# Editing a nanobody against a Clostridium phosphoesterase

The target is a phosphoesterase from Clostridium: MLVAIISDTHRDHEVLNKIIHKVKNCDYILHLGDNIEDLKYIEDRANNKKIICMGVKGNCDYSNIVPSERIVDIEGHKIFMTHGHNYGVKIDTWNIRRRAFELNCKICLYGHTHVFGINEENGSYLINPGSPSISRDGKRGFVIMEIRGEDVRPYFVEI

The starting nanobody, numbered sequentially along its chain: EVQLVESGGGVVQPGRSLRLSCAASGFTISNYAMHWVRQAPGKGLEWIGWIYGPGNTKYNPSLKSLVTISRDDSTNTLYLQMNSLRAEDTAIYYCARAGLFVGPGELAYWGKGTLVTVSS

Co-folded model of the target and the binder:
Amino acid sequence: MLVAIISDTHRDHEVLNKIIHKVKNCDYILHLGDNIEDLKYIEDRANNKKIICMGVKGNCDYSNIVPSERIVDIEGHKIFMTHGHNYGVKIDTWNIRRRAFELNCKICLYGHTHVFGINEENGSYLINPGSPSISRDGKRGFVIMEIRGEDVRPYFVEI
Amino acid sequence: EVQLVESGGGVVQPGRSLRLSCAASGFTISNYAMHWVRQAPGKGLEWIGWIYGPGNTKYNPSLKSLVTISRDDSTNTLYLQMNSLRAEDTAIYYCARAGLFVGPGELAYWGKGTLVTVSS
């Protein structure tokens, strides 16, 4: 399974068009918010109905339909998705890491900070894809997570 | 590389106080649950307590009145204050860090320990 993890795209259509080229063969596209409408923009233009697109809303999003957090199961891996603004992730990641533990999720995805990071420890993953549009660390891109049975291999893709 | 280095152990008289230090490197201690654990000669591991989040603590109920866990985020150092020491407090004292996702019983990294001997 190839899983694209994207966040904080901020309605930047030039960036979204570059992303579409790189994700058209993914099995999943997960969008962590700001702005969740950008997931639909990608889905419509990837023109591949086999791709499963799921998202959560960020602090700049409003929706009565899209939740603020969710759990996604991919090949038996439970993945916690949140934008992170409700967990104070700009200060530290304590609260979201505790929430992932409470939910029995070994993979935790968050955004909001516009700072890329992959932390792996003993089969647990804490991933922030950063922002492909408005990066605070100079890393403009997103994450591809390759899942093959028990094996999980996330990596950064620069755009 | 994650490293934990305990210090401050030694020989102390009964009734005295002692403060142990644990210097952490390779990670920011405020982002993880940090534990103190001890092992008396010929006995199993005994959990002392932990500190997590903005400074919340929990202690083994049998030790709660005798110990205080604190940390200094500016020096990345964990502390154990022990008061009114008794002969049964003789042990190797370890600091340990929880795994990436916080949970009881998941201590991923351990120091080498520091020996405390309570003896007249």

None of these binders has been made or tested, so every structure and outcome is computed rather than measured.

## 1. Ser30Arg+Asn31Gly

Does Ser30Arg+Asn31Gly, in CDR1, leave the nanobody binding better or worse than the starting sequence?

Better, by prediction. The start has no reliable placement on the target, but now the Gly31 backbone hydrogen-bonds to target Arg97, and Arg30 brushes target Ile91 and Asp92. Glycine may help the backbone turn toward its partner, and arginine suits an acidic neighbour, though we cannot separate their contributions. This variant becomes the parent sequence, on which further edits are made.

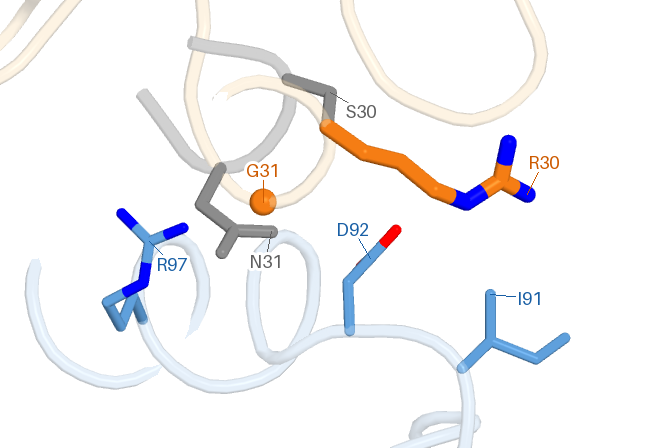
Ser30Arg+Asn31Gly, with old side chains gray, new ones orange, and target Ile91, Asp92 and Arg97 blue. Only one of the repeated predictions is pictured each time, with dashes for its possible hydrogen bonds; the text goes by what most predictions agree on, which may be fewer bonds.

## 2. Phe101Trp

How does Phe101Trp, in CDR3, alter the way the binder recognises the target?

Predicted recognition worsens greatly. The binder's Phe101 rests against target Arg97, Ala100, Lys106, Cys108, Ser124, Tyr125 and Leu126, where a helix meets strands. With tryptophan, no dependable complex emerges, suggesting that the larger ring fits this pocket poorly. We keep the parent sequence.

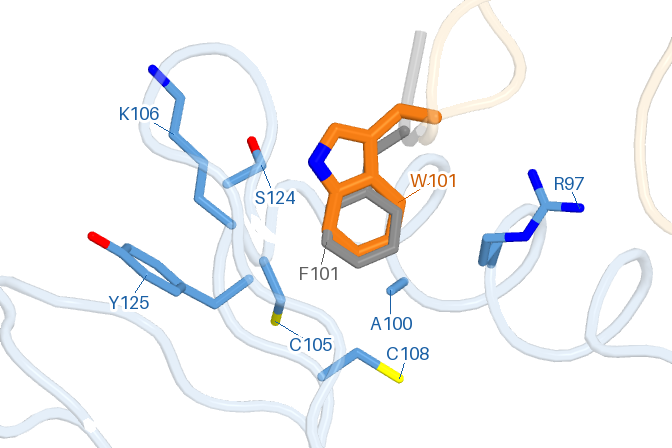
Phe101Trp among target residues including Arg97, Lys106, Cys108 and Ser124.

## 3. Val102Gly

Up, down or flat: where does Val102Gly, in CDR3, send binding?

Roughly flat, as modelled. Valine only grazes target Phe101, and glycine grazes target Arg98 and Phe101, so there seems little packing to lose. Elsewhere, binder Tyr109 gains a hydrogen bond to target Glu121 without evident net benefit. The edit is not adopted.

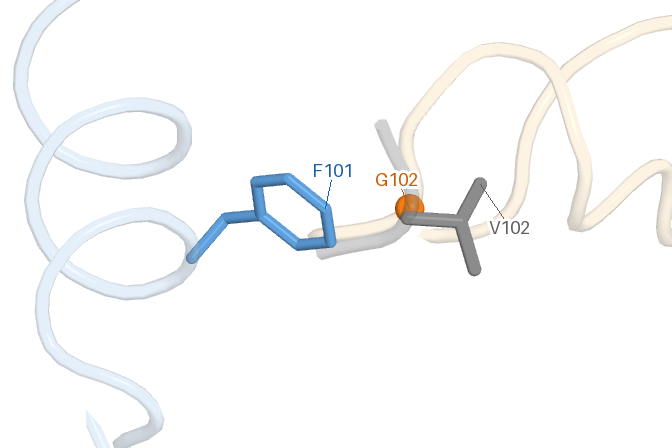
Val102Gly beside target Phe101.

## 4. Pro54Ile+Val102Phe+Gly103Pro+Glu106Lys

After Pro54Ile+Val102Phe+Gly103Pro+Glu106Lys, does binding go down?

Yes, predicted binding goes down. In the parent sequence, Pro54 in CDR2 and Glu106 in CDR3 make no lasting target contact, while Val102 and Gly103 skim target Phe101. The variant cannot be placed reliably, and those faint contacts do not explain why. We leave all four edits behind.

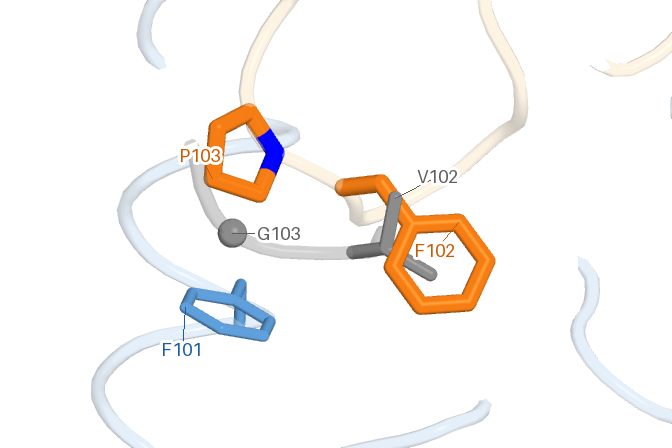
Val102Phe+Gly103Pro near target Phe101.

## 5. Phe101Leu

If we make Phe101Leu in the binder, does binding suffer?

No, it is predicted to improve greatly. Leucine keeps the contacts with target Arg97, Lys106, Cys108 and Ser124 but gives up Ala100, Tyr125 and Leu126. Meanwhile, binder Leu100 gains packing against target Glu120 and Tyr125, and binder Tyr32 loses a hydrogen bond to target Asn119.

A smaller, more flexible hydrophobic side chain may let its neighbour settle in better, so a residue can touch less and still serve the loop well. This is the new parent sequence.

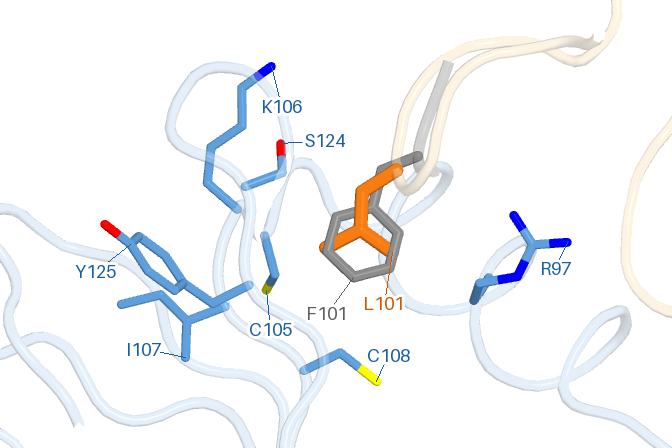
Phe101Leu with target residues including Arg97, Lys106, Cys108, Ser124 and Tyr125.

## 6. Ile29Phe+Leu101Trp+Val102Phe+Gly103Pro

Is binding better or worse with Ile29Phe+Leu101Trp+Val102Phe+Gly103Pro than with the parent sequence?

Far worse, the prediction says, with no trustworthy binding geometry. Before the edits, binder Ile29 in CDR1 has no stable contact, and positions 102 and 103 only brush target Arg98 and Phe101. Replacing the well-packed Leu101 with tryptophan is the natural suspect, given variant 2, but it is not isolated here. The parent sequence stands.

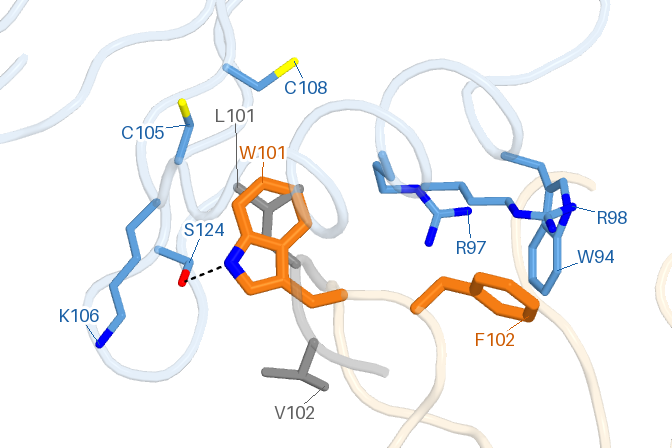
Leu101Trp+Val102Phe with target residues including Trp94, Arg97, Arg98 and Lys106.

## 7. Ala33Phe+Tyr52Met+Leu100His+Leu101Met

What does Ala33Phe+Tyr52Met+Leu100His+Leu101Met do to recognition?

Modelled recognition worsens sharply, and the binder's placement becomes uncertain. In the parent sequence, Ala33 in CDR1 and Tyr52 in CDR2 both lie against target Trp94, while the two leucines cover the target's strands. These edits reshape both patches at once, so damage to either could be responsible. None is kept.

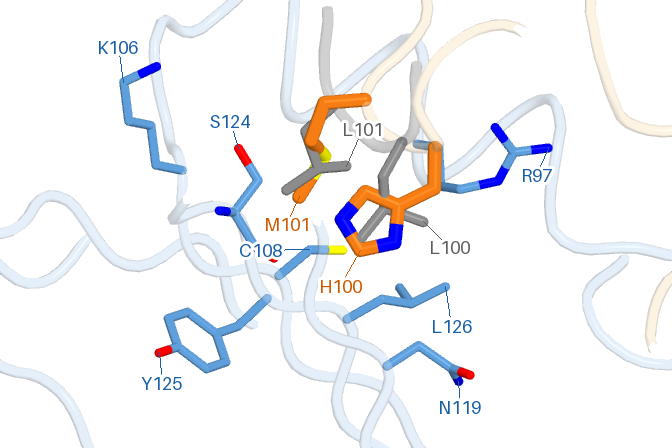
Leu100His+Leu101Met with target residues including Arg97, Cys108, Asn119 and Leu126.

## 8. Arg30Lys+Gly31Thr+Leu100Gln+Val102Met

Up, down or flat for binding with Arg30Lys+Gly31Thr+Leu100Gln+Val102Met?

Far down, as computed. In the current parent sequence, Arg30 packs against target Ile91 and Asp92 and forms a salt bridge with the latter. Lysine holds no steady contact despite its matching charge. Thr31 keeps the backbone bond to target Arg97 and adds contact with Asp92, while Met102 just reaches target Phe101.

Gln100 retains the backbone bonds to target Arg97 and Glu121 and adds hydrogen bonds to Ser124 and the Asn119 backbone, but leucine's broad packing shrinks to Glu121 alone. Binder Tyr109 also bonds to that glutamate. The new polar bonds apparently cannot repay the lost packing and salt bridge, and we discard the variant.

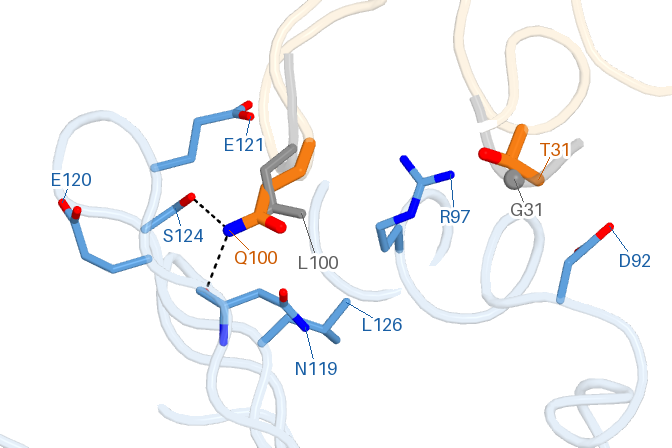
Gly31Thr+Leu100Gln with target residues including Asp92, Arg97, Asn119, Glu121 and Ser124.

## 9. Arg30Lys+Gly31Tyr+Arg97His+Gly103Phe

Does binding fall when the binder carries Arg30Lys+Gly31Tyr+Arg97His+Gly103Phe?

Yes, predicted binding falls steeply, leaving no convincing complex. Two salt bridges are at stake: binder Arg30 with target Asp92, and binder Arg97, in CDR3, with target Glu121. Histidine is shorter than arginine and mostly neutral, and aromatic rings in place of glycines may crowd the loops. Any of these could contribute, and the parent sequence stays.

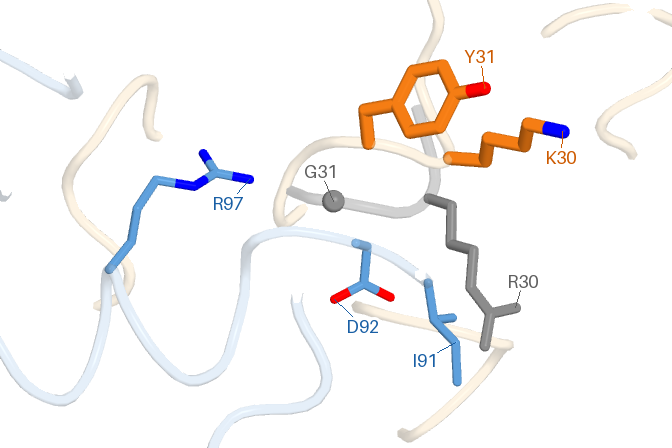
Arg30Lys+Gly31Tyr beside target Ile91, Asp92 and Arg97.

## 10. Pro54Gly+Asn56Leu+Val102Phe+Gly103Pro

Would binding suffer with Pro54Gly+Asn56Leu+Val102Phe+Gly103Pro?

Yes, it is expected to suffer badly, and the binder finds no settled position. Its CDR2 residues Pro54 and Asn56 have no persistent contacts to lose, and Val102 and Gly103 only light ones, so contacts offer little explanation. Val102Phe+Gly103Pro has now appeared in three poorer variants, though always with other edits. Nothing carries forward.

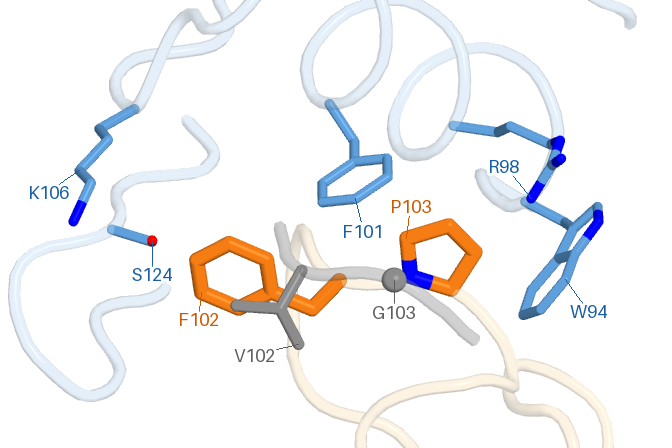
Val102Phe+Gly103Pro with target residues including Trp94, Arg98 and Phe101.

## 11. Gly99Trp

Tell me, does Gly99Trp, in CDR3, leave binding better or worse?

Worse, in the prediction. Glycine lightly touches target Arg97 and Glu121. Tryptophan instead leans on Asn122 in a target loop, while binder Leu100 loses its packing against target Ser124. The ring may shift its neighbour in this version of CDR3. We stay with the parent sequence.

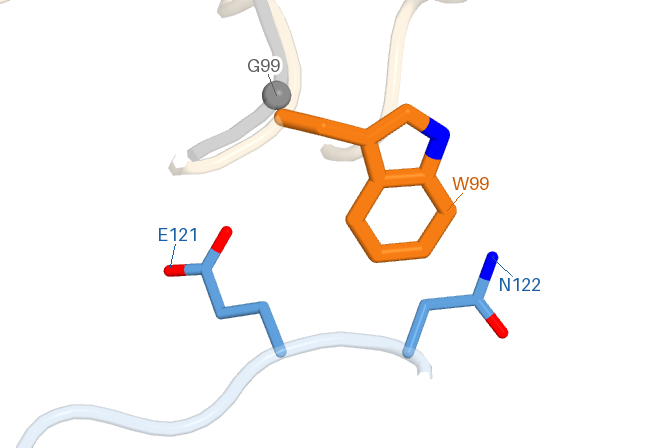
Gly99Trp beside target Glu121 and Asn122.

## 12. Leu100Phe+Leu101Trp

How does recognition change with Leu100Phe+Leu101Trp?

Computed recognition becomes much worse. Binder Phe100 loses the backbone bond to target Glu121 and the packing against Glu120. Trp101 adds contacts with target Ala100 and Phe101 and a hydrogen bond to Ser124, and binder Val102 and Pro104 gain packing along the target helix. Yet binder Arg30 loses both its packing and its salt bridge.

The larger rings may reseat the nanobody, gaining local contact at the expense of CDR1. Both leucines stay.

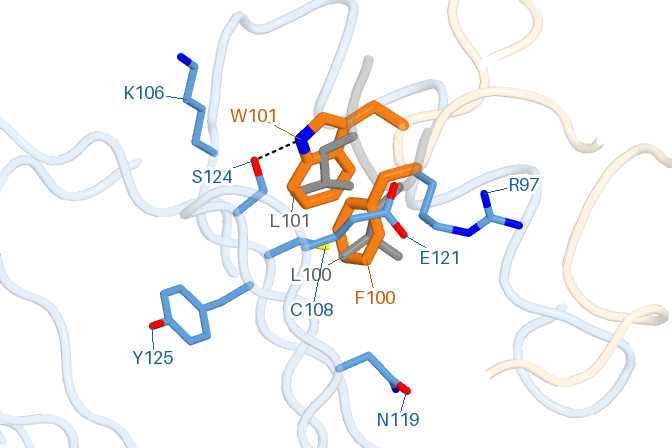
Leu100Phe+Leu101Trp with target residues including Arg97, Lys106, Glu121 and Ser124.

## 13. Val102Gly beside Leu101

With leucine now at binder position 101, does Val102Gly send binding up, down or nowhere?

Down, as predicted this time. Glycine still skims target Phe101 but no longer Arg98. Binder Tyr109 again bonds to target Glu121, but binder Arg30 loses packing against target Ile91 and Asp92, and binder Leu100 against target Tyr125. An edit that is neutral in variant 3 seems here to loosen contacts elsewhere. The parent sequence is unchanged.

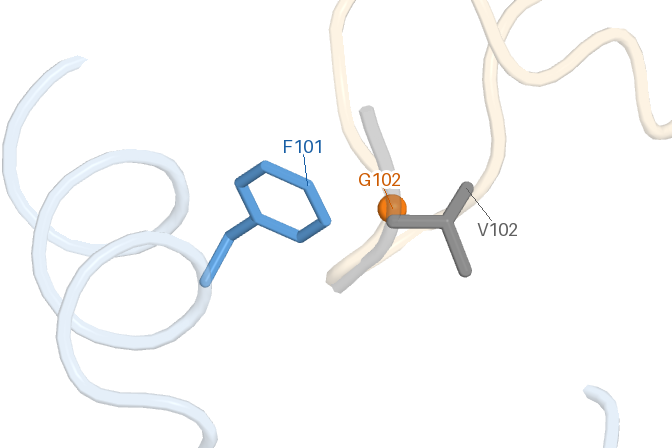
Val102Gly next to target Phe101.

## 14. Arg97Lys+Leu101His

After Arg97Lys+Leu101His in the binder, does binding drop?

Yes, modelled binding drops a long way, with no reliable arrangement of the two proteins. Lysine may fail to reproduce arginine's salt bridge to target Glu121, and polar histidine may suit leucine's pocket by target Cys108 poorly. We cannot tell which matters more, and we keep neither.

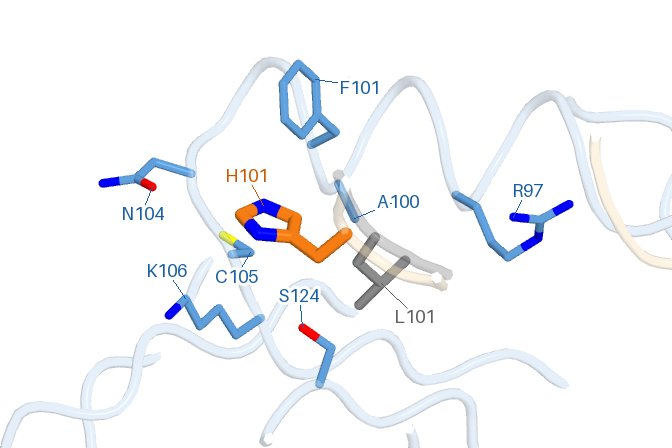
Leu101His with target residues including Arg97, Phe101, Lys106 and Ser124.

## 15. Gly99Trp+Val102Gly+Gly103Pro+Pro104Val

If we make Gly99Trp+Val102Gly+Gly103Pro+Pro104Val, does binding suffer?

No, predicted binding improves. Trp99 packs against both target Glu121 and Asn122. Pro103 rests on target Phe101, which Gly103 only grazes, and Gly102 stays in light contact with that ring. Val104 keeps proline's contact with target Trp94 but gives up Arg98. Binder Leu100 loses packing against target Glu120, Ser124 and Tyr125.

Notice that Gly99Trp and Val102Gly each do harm alone in this same parent sequence. Moving the proline, with a flexible glycine before it, may reshape the loop so that the new packing outweighs the losses. The credit belongs to the combination, and all four edits are kept.

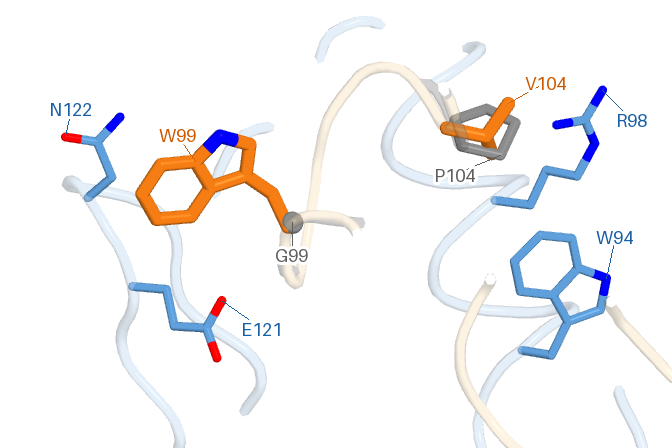
Gly99Trp+Pro104Val with target Trp94, Arg98, Glu121 and Asn122.

## What this target wants

Variant 15 is the best design overall, carrying Ser30Arg+Asn31Gly+Gly99Trp+Phe101Leu+Val102Gly+Gly103Pro+Pro104Val. It is predicted to bind far better than the start, with moderate confidence in the modelled interface.

Its sequence is: EVQLVESGGGVVQPGRSLRLSCAASGFTIRGYAMHWVRQAPGKGLEWIGWIYGPGNTKYNPSLKSLVTISRDDSTNTLYLQMNSLRAEDTAIYYCARAWLLGPVGELAYWGKGTLVTVSS

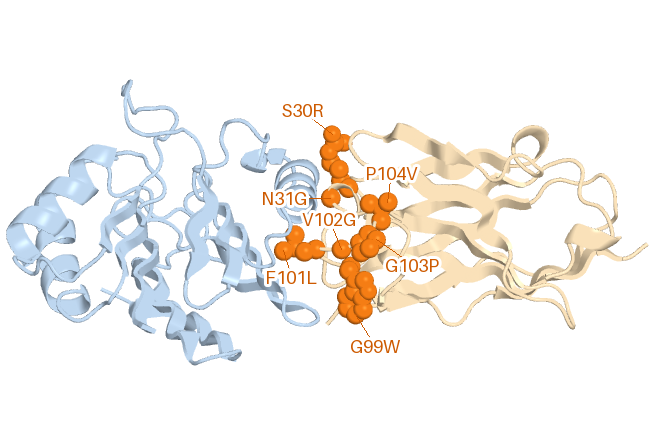
The whole final complex, with the target pale blue, the binder pale orange and side chains that differ from the start as orange spheres.

The predictions favor leucines at binder positions 100 and 101, packed between the target's helical Arg97 and its strands, with the backbone at 100 hydrogen-bonded to target Arg97 and Glu121. The evidence is clearest at 101, where leucine beats phenylalanine and phenylalanine beats tryptophan. Position 100 changes only alongside other edits.

Around this core, the favored design pairs binder Arg30 with target Asp92 and binder Arg97 with target Glu121. Binder Gly31 and Tyr32 meet target Arg97, while binder Ala33, Tyr52 and Val104 offer nonpolar surface to target Trp94. Binder Trp99 and Pro103 extend the packing, but are favored only as a set with Gly102 and Val104.

The predictions argue against large rings or polar groups in place of the leucines, and against the combinations that replace either arginine or put phenylalanine at 102. They favor preserving the leucine pair and both salt bridges over adding contacts at their expense.